# Side-chain swaps in a nanobody against ATP synthase subunit epsilon

The target was F0F1 ATP synthase subunit epsilon from Bacteroidales.

Target sequence: MLVNVYTPEFTRSFEASAVFLPGSSAPFEVLPGHAPIISTLEAGELRWRGAEGEESLAIKSGAVRVSNDTVEICAEV

Starting nanobody, numbered sequentially along the chain: QVQLQESGGGLVQAGGSLRLSCAVSGISIRSYAMYWYRQAPGKQRELVAIILKGGLKLYADSAKGRFTISRDNTKNTVYLQMDNLKPEDTAVYYCNARTVDEDYWGQGTQVTVSS

Folding the sequences together gives this model.
């Protein structure tokens, strides 16, 4: 999956096999083939599994859009 | 006691280079995302760079291509290599160690870039 992270300070793209998101209703996971979704994100840990292992980034708030195995995240860090 | 101590700041001419260090005690930086921030007089503190626990590096647009963040988990130290410095880079630079639950700051080191 292609992951695009947008913040006021930086933009970064990377590949991930799984993305874990602090959804405002509940935490959720995005895997390849996930149905389209738009959700808000609350304060918590954005976590993903990449080629070199797992990474995480603390965020204060955000939103996510999933479509066609692309995960687009707008966040405040 | 957790302590982050920045060093390596100073006065440098435009186009020059500096290497900042952040020596950390009381925690193992291996478990933390490590950040560099800067604050110029009269301005809000702004992000410069992040190095995540897994080693991924993220840079603010102002730092991209000129600054390099790195970490040495065995020395419990984080670095910021600053190249091609500009007067606009003049600020106090702060090291920060963060998880979702924890937020530790250093006291800062002054960087002054003269034209």
């Amino acid at each position: 999956m292609l992951v695009n992270v947008y913040t006021p300070e930086f933009t970064r793209s990377f590949e991930a096999s799984a993305v874990f998101l602090p959804g405002s209703s509940a935490p959720f996971e995005v895997l390849p083939g996930h149905a389209p979704i738009i959700s808000t994100l609350e304060a918590g840990e954005l976590r993903w599994r990449g080629a070199e292992g797992e990474e995480s980034l603390a965020i204060k708030s955000g939103a996510v859009r999933v479509s066609n195995d692309t995960v687009e995240i707008c966040a405040e860090v | 006691q957790v302590q982050l101590q920045e060093s390596g700041g100073g006065l440098v001419q435009a186009g020059g280079s500096l290497r900042l260090s952040c020596a950390v005690s009381g925690i193992s930086i291996r478990s933390y995302a490590m950040y560099w921030y800067r604050q110029a007089p009269g301005k809000q503190r702004e992000l410069v760079a992040i190095i995540l626990k897994g080693g991924l590096k993220l840079y603010a647009d102002s730092a991209k291509g000129r600054f390099t963040i790195s970490r040495d988990n065995t020395k419990n130290t984080v670095y910021l290599q600053m190249d091609n410095l500009k007067p606009e880079d003049t600020a106090v630079y702060y090291c920060n160690a963060r998880t979702v639950d924890e937020d530790y700051w250093g006291q800062g080191t002054q960087v002054t870039v003269s034209s």

All structures and outcomes here came from computational prediction, with no lab measurements behind them.

## CDR2 and the target's strands

The first mutant was L56I. In the starting baseline, binder Leu56 rested against target Arg12, Trp48 and Glu55, with a backbone hydrogen bond to Glu55. The interface was predicted to become much weaker, and the mutant had no reliable docked position. Isoleucine branches right beside the backbone, which may fit this spot poorly.

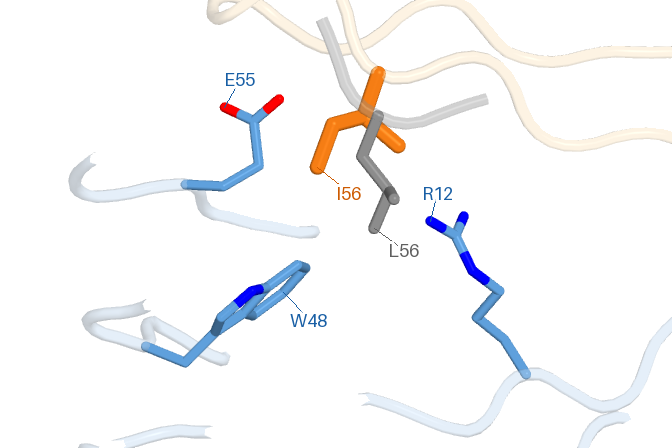
L56I beside target Arg12, Trp48 and Glu55, with the old side chain gray, the new one orange and target residues blue. Only one of the repeated predictions is pictured each time, with dashes for its possible hydrogen bonds; the text counts only contacts that most of the models share.

L52N/K57Y changed binder Leu52, which lay against target Trp48 and Glu55, and Lys57, whose backbone hydrogen-bonded to target Arg12. The pair decreased predicted affinity. The nanobody docked differently, with Asn52 meeting target Tyr6 and Cys74 and hydrogen-bonding to Glu72, while Tyr57 grazed Ala63. Losing a greasy contact with Trp48 could have unsettled the original pose, but neither swap was tested alone.

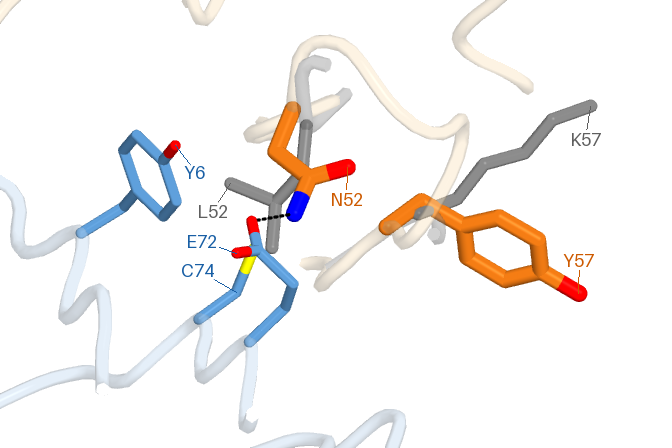
L52N/K57Y near target Tyr6, Glu72 and Cys74, with the old binder overlaid on the new pose.

G55R added a side chain to binder Gly55, which made a backbone hydrogen bond to target Glu55. This variant was expected to bind less avidly than the baseline. Arg55 kept that bond but gained no salt bridge. Perhaps the loop needed glycine's backbone freedom.

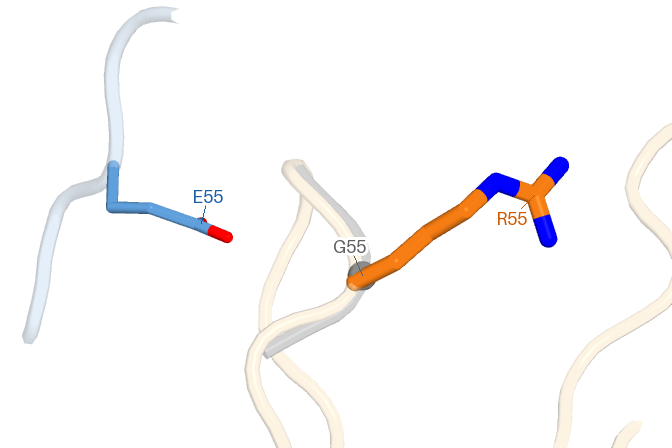
G55R beside target Glu55.

I50F put an aromatic ring in place of binder Ile50, which leaned on target Phe10. The computed outcome was a large loss of binding. No convincing complex emerged, suggesting that a rigid ring was too bulky here.

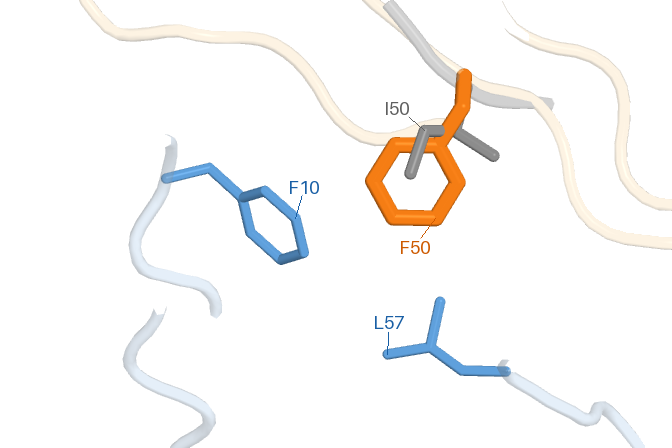
I50F with target Phe10 and Leu57.

K53S shortened binder Lys53, then only lightly in contact with target Glu45, Glu55 and Ser56. Predicted binding dropped sharply, leaving no trustworthy pose. Serine may have been too short to reach polar partners, though such faint contacts hardly explain so large an effect.

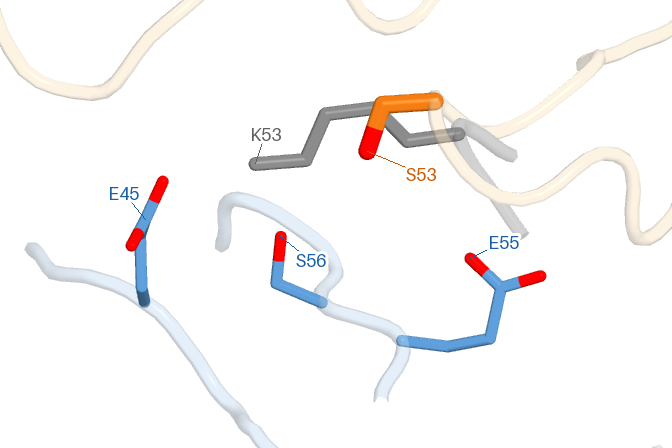
K53S near target Glu45, Glu55 and Ser56.

## Around target Leu57 and Phe10

In CDR1, Y35L replaced a tyrosine that just brushed target Leu57 and Ala58. The modelled interface became much weaker, and the docking was uncertain. The ring may have filled space or supported neighboring binder residues in a way leucine could not.

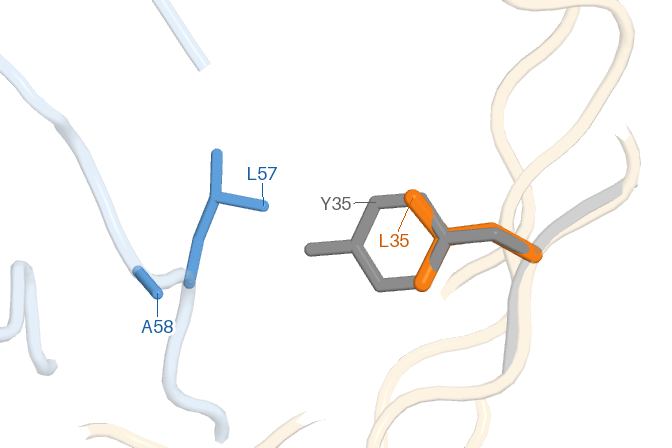
Y35L near target Leu57 and Ala58, with the variant overlaid on the earlier design's pose.

Back in CDR2, L58I altered the branching of binder Leu58, which sat against target Phe10 and Arg12. The swap increased predicted affinity and became part of the baseline. Ile58 had the same partners, so the contacts alone gave no explanation. Its shape may have fitted better, or its preference for extended backbone may have steadied the binder.

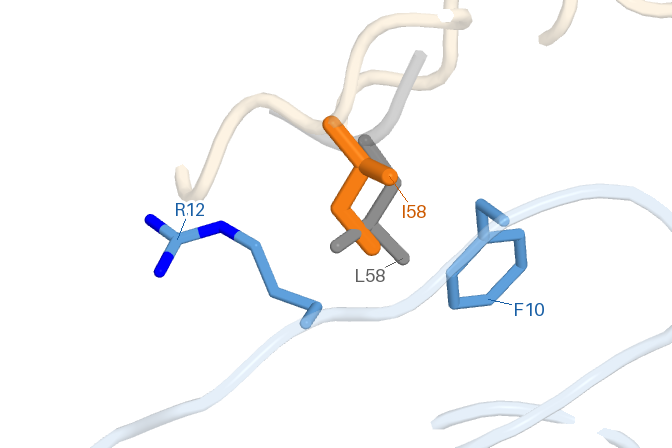
L58I against target Phe10 and Arg12.

I58F then enlarged that same residue, still next to target Phe10 and Arg12. The variant was predicted to bind far less avidly than the new baseline and could not be placed with confidence. The site probably had room for a compact aliphatic group but not a ring.

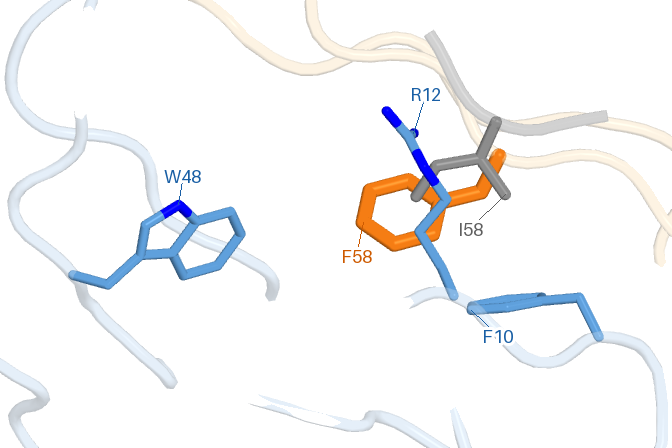
I58F with target Phe10, Arg12 and Trp48.

## The loop over target Glu55

L52M exchanged binder Leu52, lying on target Trp48 and Glu55, for an unbranched chain. The predicted result was a large loss of binding, with no dependable binding mode. Since methionine is also hydrophobic, leucine's particular shape seemed to matter.

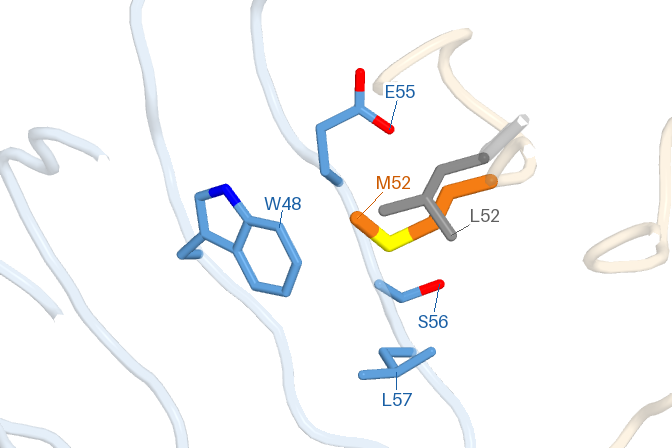
L52M among target Trp48, Glu55, Ser56 and Leu57.

K53N changed binder Lys53, which in this baseline formed a salt bridge with target Glu45 and a hydrogen bond to Ser56. Predicted binding stayed about level, and lysine was kept. Asn53 lost the salt bridge but hydrogen-bonded to both the side chain and backbone of Ser56. Those bonds plausibly compensated, so positive charge did not appear essential.

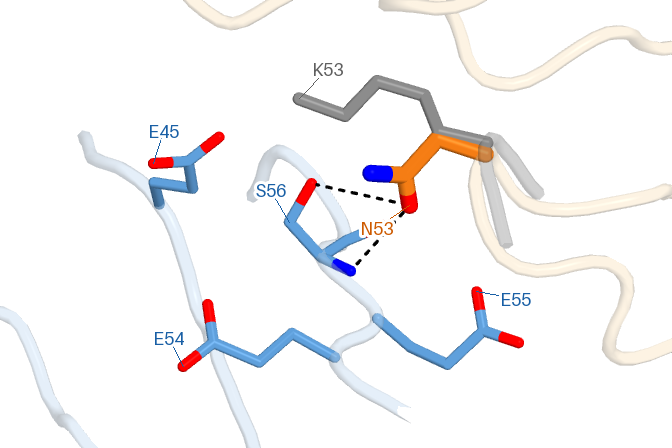
K53N near target Glu45, Glu54, Glu55 and Ser56.

G54R replaced binder Gly54, another backbone hydrogen-bond partner of target Glu55. The interface was predicted to weaken. Arg54 retained the bond and also leaned against Glu55, without forming a salt bridge. As at position 55, any benefit from nearby acidic residues may have been outweighed by strain in the turn.

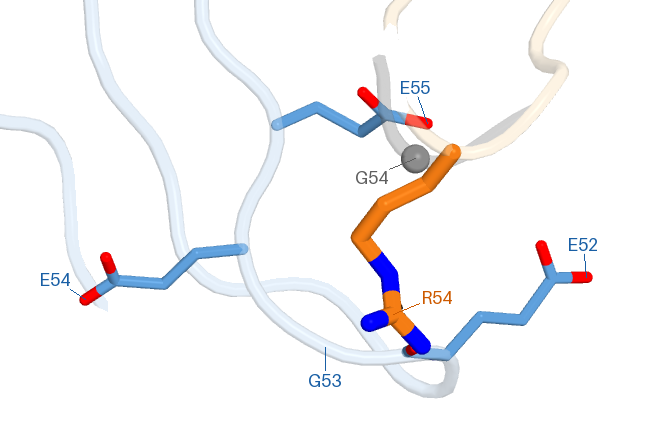
G54R near target Glu52, Gly53, Glu54 and Glu55.

L52Y tried a ring where binder Leu52 met target Trp48 and Glu55. It greatly decreased computed affinity and yielded no credible pose. Together with the methionine result, this suggested a snug site shaped for leucine.

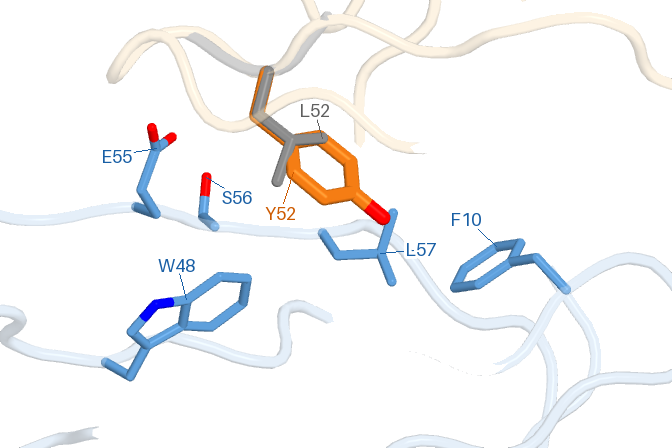
L52Y near target Phe10, Trp48, Glu55 and Leu57, with the variant overlaid on the earlier design's pose.

## CDR2's flanks and the CDR3 contact

I50M gave a flexible chain to binder position 50, where isoleucine touched target Phe10. This mutant was expected to bind about as well as the baseline and was not carried forward. Met50 still reached Phe10, although framework Leu47 lost its contact with that ring. Methionine could presumably bend into a space that phenylalanine could not use.

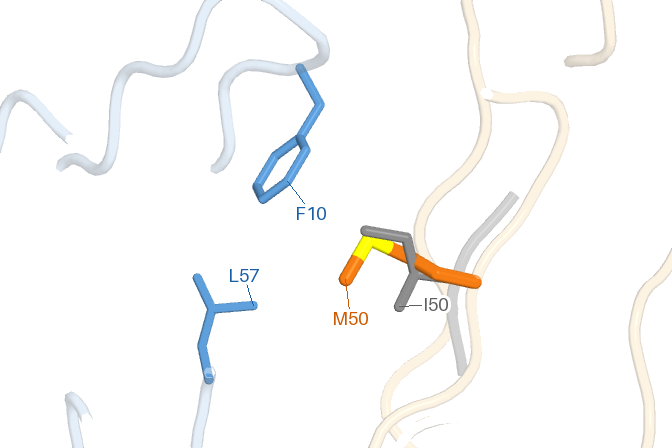
I50M with target Phe10 and Leu57.

K53Y/V100I changed binder Lys53, the partner of target Glu45 and Ser56, along with CDR3 Val100, which sat against target Gly44. The computed outcome was a large loss of binding. Tyr53 lay along target Glu55 and Ser56, Ile100 stayed on Gly44, and binder Leu56 picked up a contact with target Trp48. Losing the salt bridge and hydrogen bond at 53 was a plausible cause, but crowding at 100 could not be excluded.

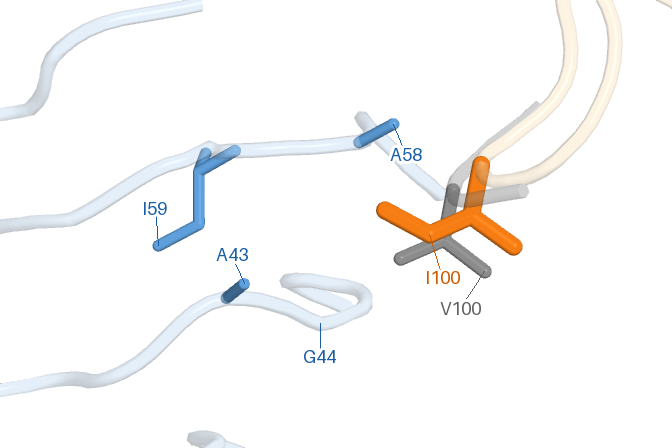
V100I, one swap of the pair, near target Ala43, Gly44, Ala58 and Ile59.

G54Y/L56R replaced two binder residues whose backbones hydrogen-bonded to target Glu55, with Leu56 also resting against it. Predicted binding fell steeply, and no well-defined complex formed. Tyrosine may have strained the turn, or arginine may have been repelled by target Arg12. The double swap could not separate these possibilities.

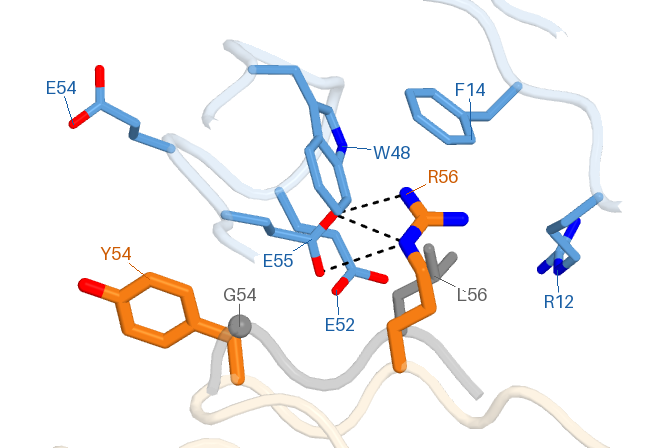
G54Y/L56R near target Arg12, Phe14, Trp48 and Glu55.

L56M changed only binder Leu56, whose contacts in this baseline were confined to target Glu55. The interface was predicted to become stronger, and the swap joined the baseline. Met56 kept the backbone hydrogen bond and stretched across target Arg12, Phe14, Trp48 and Glu55. A long, flexible, uncharged chain apparently suited this partly aromatic patch better than the branched ones did.

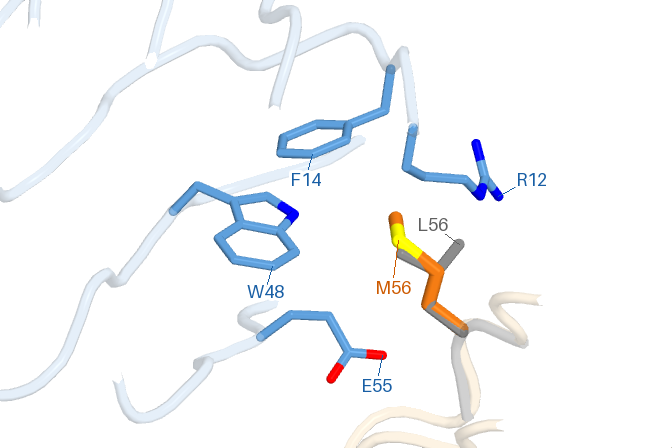
L56M against target Arg12, Phe14, Trp48 and Glu55.

K57N changed binder Lys57, which hydrogen-bonded to target Arg12 through its backbone. Predicted affinity was essentially unaltered, so lysine stayed. Asn57 made the same bond, as one would expect of an interaction that did not use the side chain.

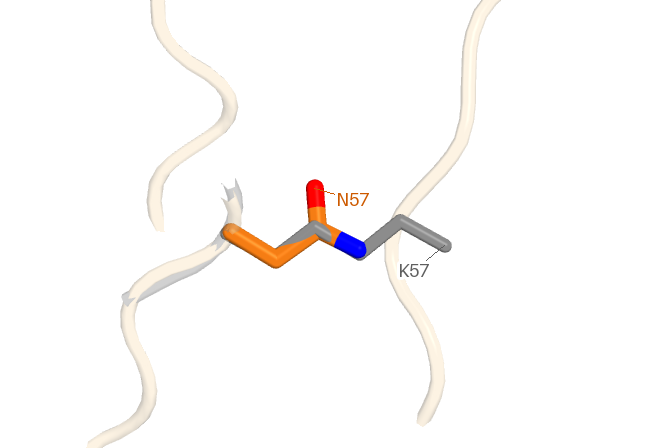
Close-up of K57N, with no target residue near enough to be drawn.

## The face around target Glu9 and Phe10

Y35W/T99D changed two marginal contacts: binder Tyr35 skimmed target Leu57, and CDR3 Thr99 skimmed target Ala58. The variant was predicted to bind more avidly and became the baseline. Trp35 pressed against target Phe10 and Val77, while Asp99 still only grazed Ala58. Framework Tyr37 now touched and hydrogen-bonded to target Glu9, and binder Lys53 gained a backbone hydrogen bond to target Glu55. The larger ring offered a likely explanation, consistent with the leucine result, but neither swap was isolated.

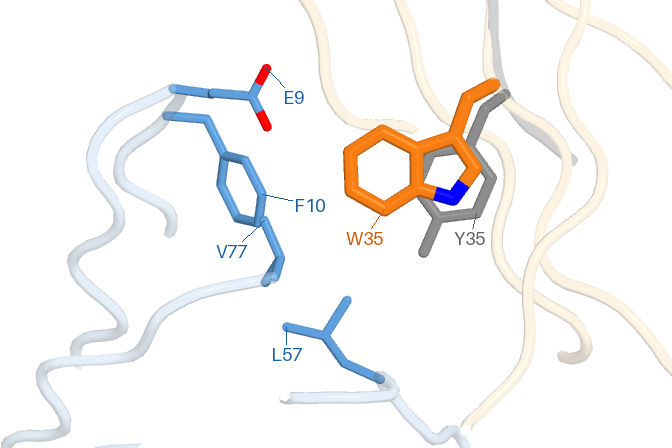
Y35W, one swap of the pair, with target Glu9, Phe10, Leu57 and Val77.

I58L restored the original residue where binder Ile58 met target Phe10 and Arg12. The modelled outcome was a loss of binding, so isoleucine remained. Leu58 touched the same two residues, again leaving the difference unexplained by contacts. The preference for isoleucine had now appeared in two backgrounds.

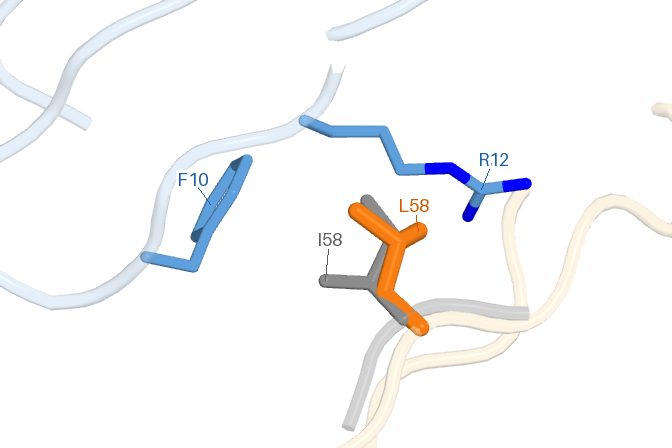
I58L against target Phe10 and Arg12.

## The whole interface

The best design carried Y35W/L56M/L58I/T99D. It was predicted to bind far better than the starting nanobody, with a confidently modelled interface.

Final sequence: QVQLQESGGGLVQAGGSLRLSCAVSGISIRSYAMWWYRQAPGKQRELVAIILKGGMKIYADSAKGRFTISRDNTKNTVYLQMDNLKPEDTAVYYCNARDVDEDYWGQGTQVTVSS

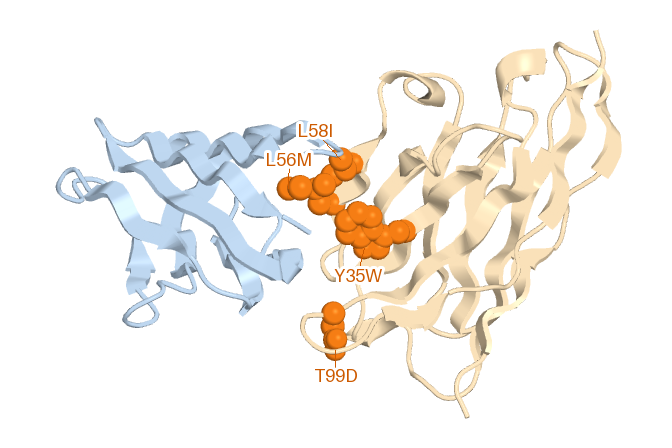
The final complex, with the target pale blue, the binder pale orange and the side chains that differ from the start as orange spheres.

The predictions favored a close hydrophobic fit around target Phe10, supplied by binder Trp35, Leu47, Ile50 and Ile58. Position 50 accepted isoleucine or methionine, and 58 preferred isoleucine to leucine. A large aromatic looked best at 35, although tryptophan was only tested alongside Asp99. At the edges, binder Tyr37 hydrogen-bonded to target Glu9, and Val100 covered target Gly44, Glu45 and Ala58.

The other anchor was target Glu55, held by backbone hydrogen bonds from binder residues 53 to 56. Here the predictions favored leucine at 52 against target Trp48, glycines at 54 and 55, and methionine at 56 to reach target Arg12, Phe14 and Trp48. Position 53 did best with a polar side chain able to engage target Glu45 or Ser56, either lysine or asparagine.

The predictions argued against rings at binder positions 50, 52 and 58, methionine at 52, leucine at 35, serine at 53, isoleucine at 56, and arginine in place of either glycine at 54 and 55. Among the hydrophobic residues, even a change in branching was enough to shift predicted binding.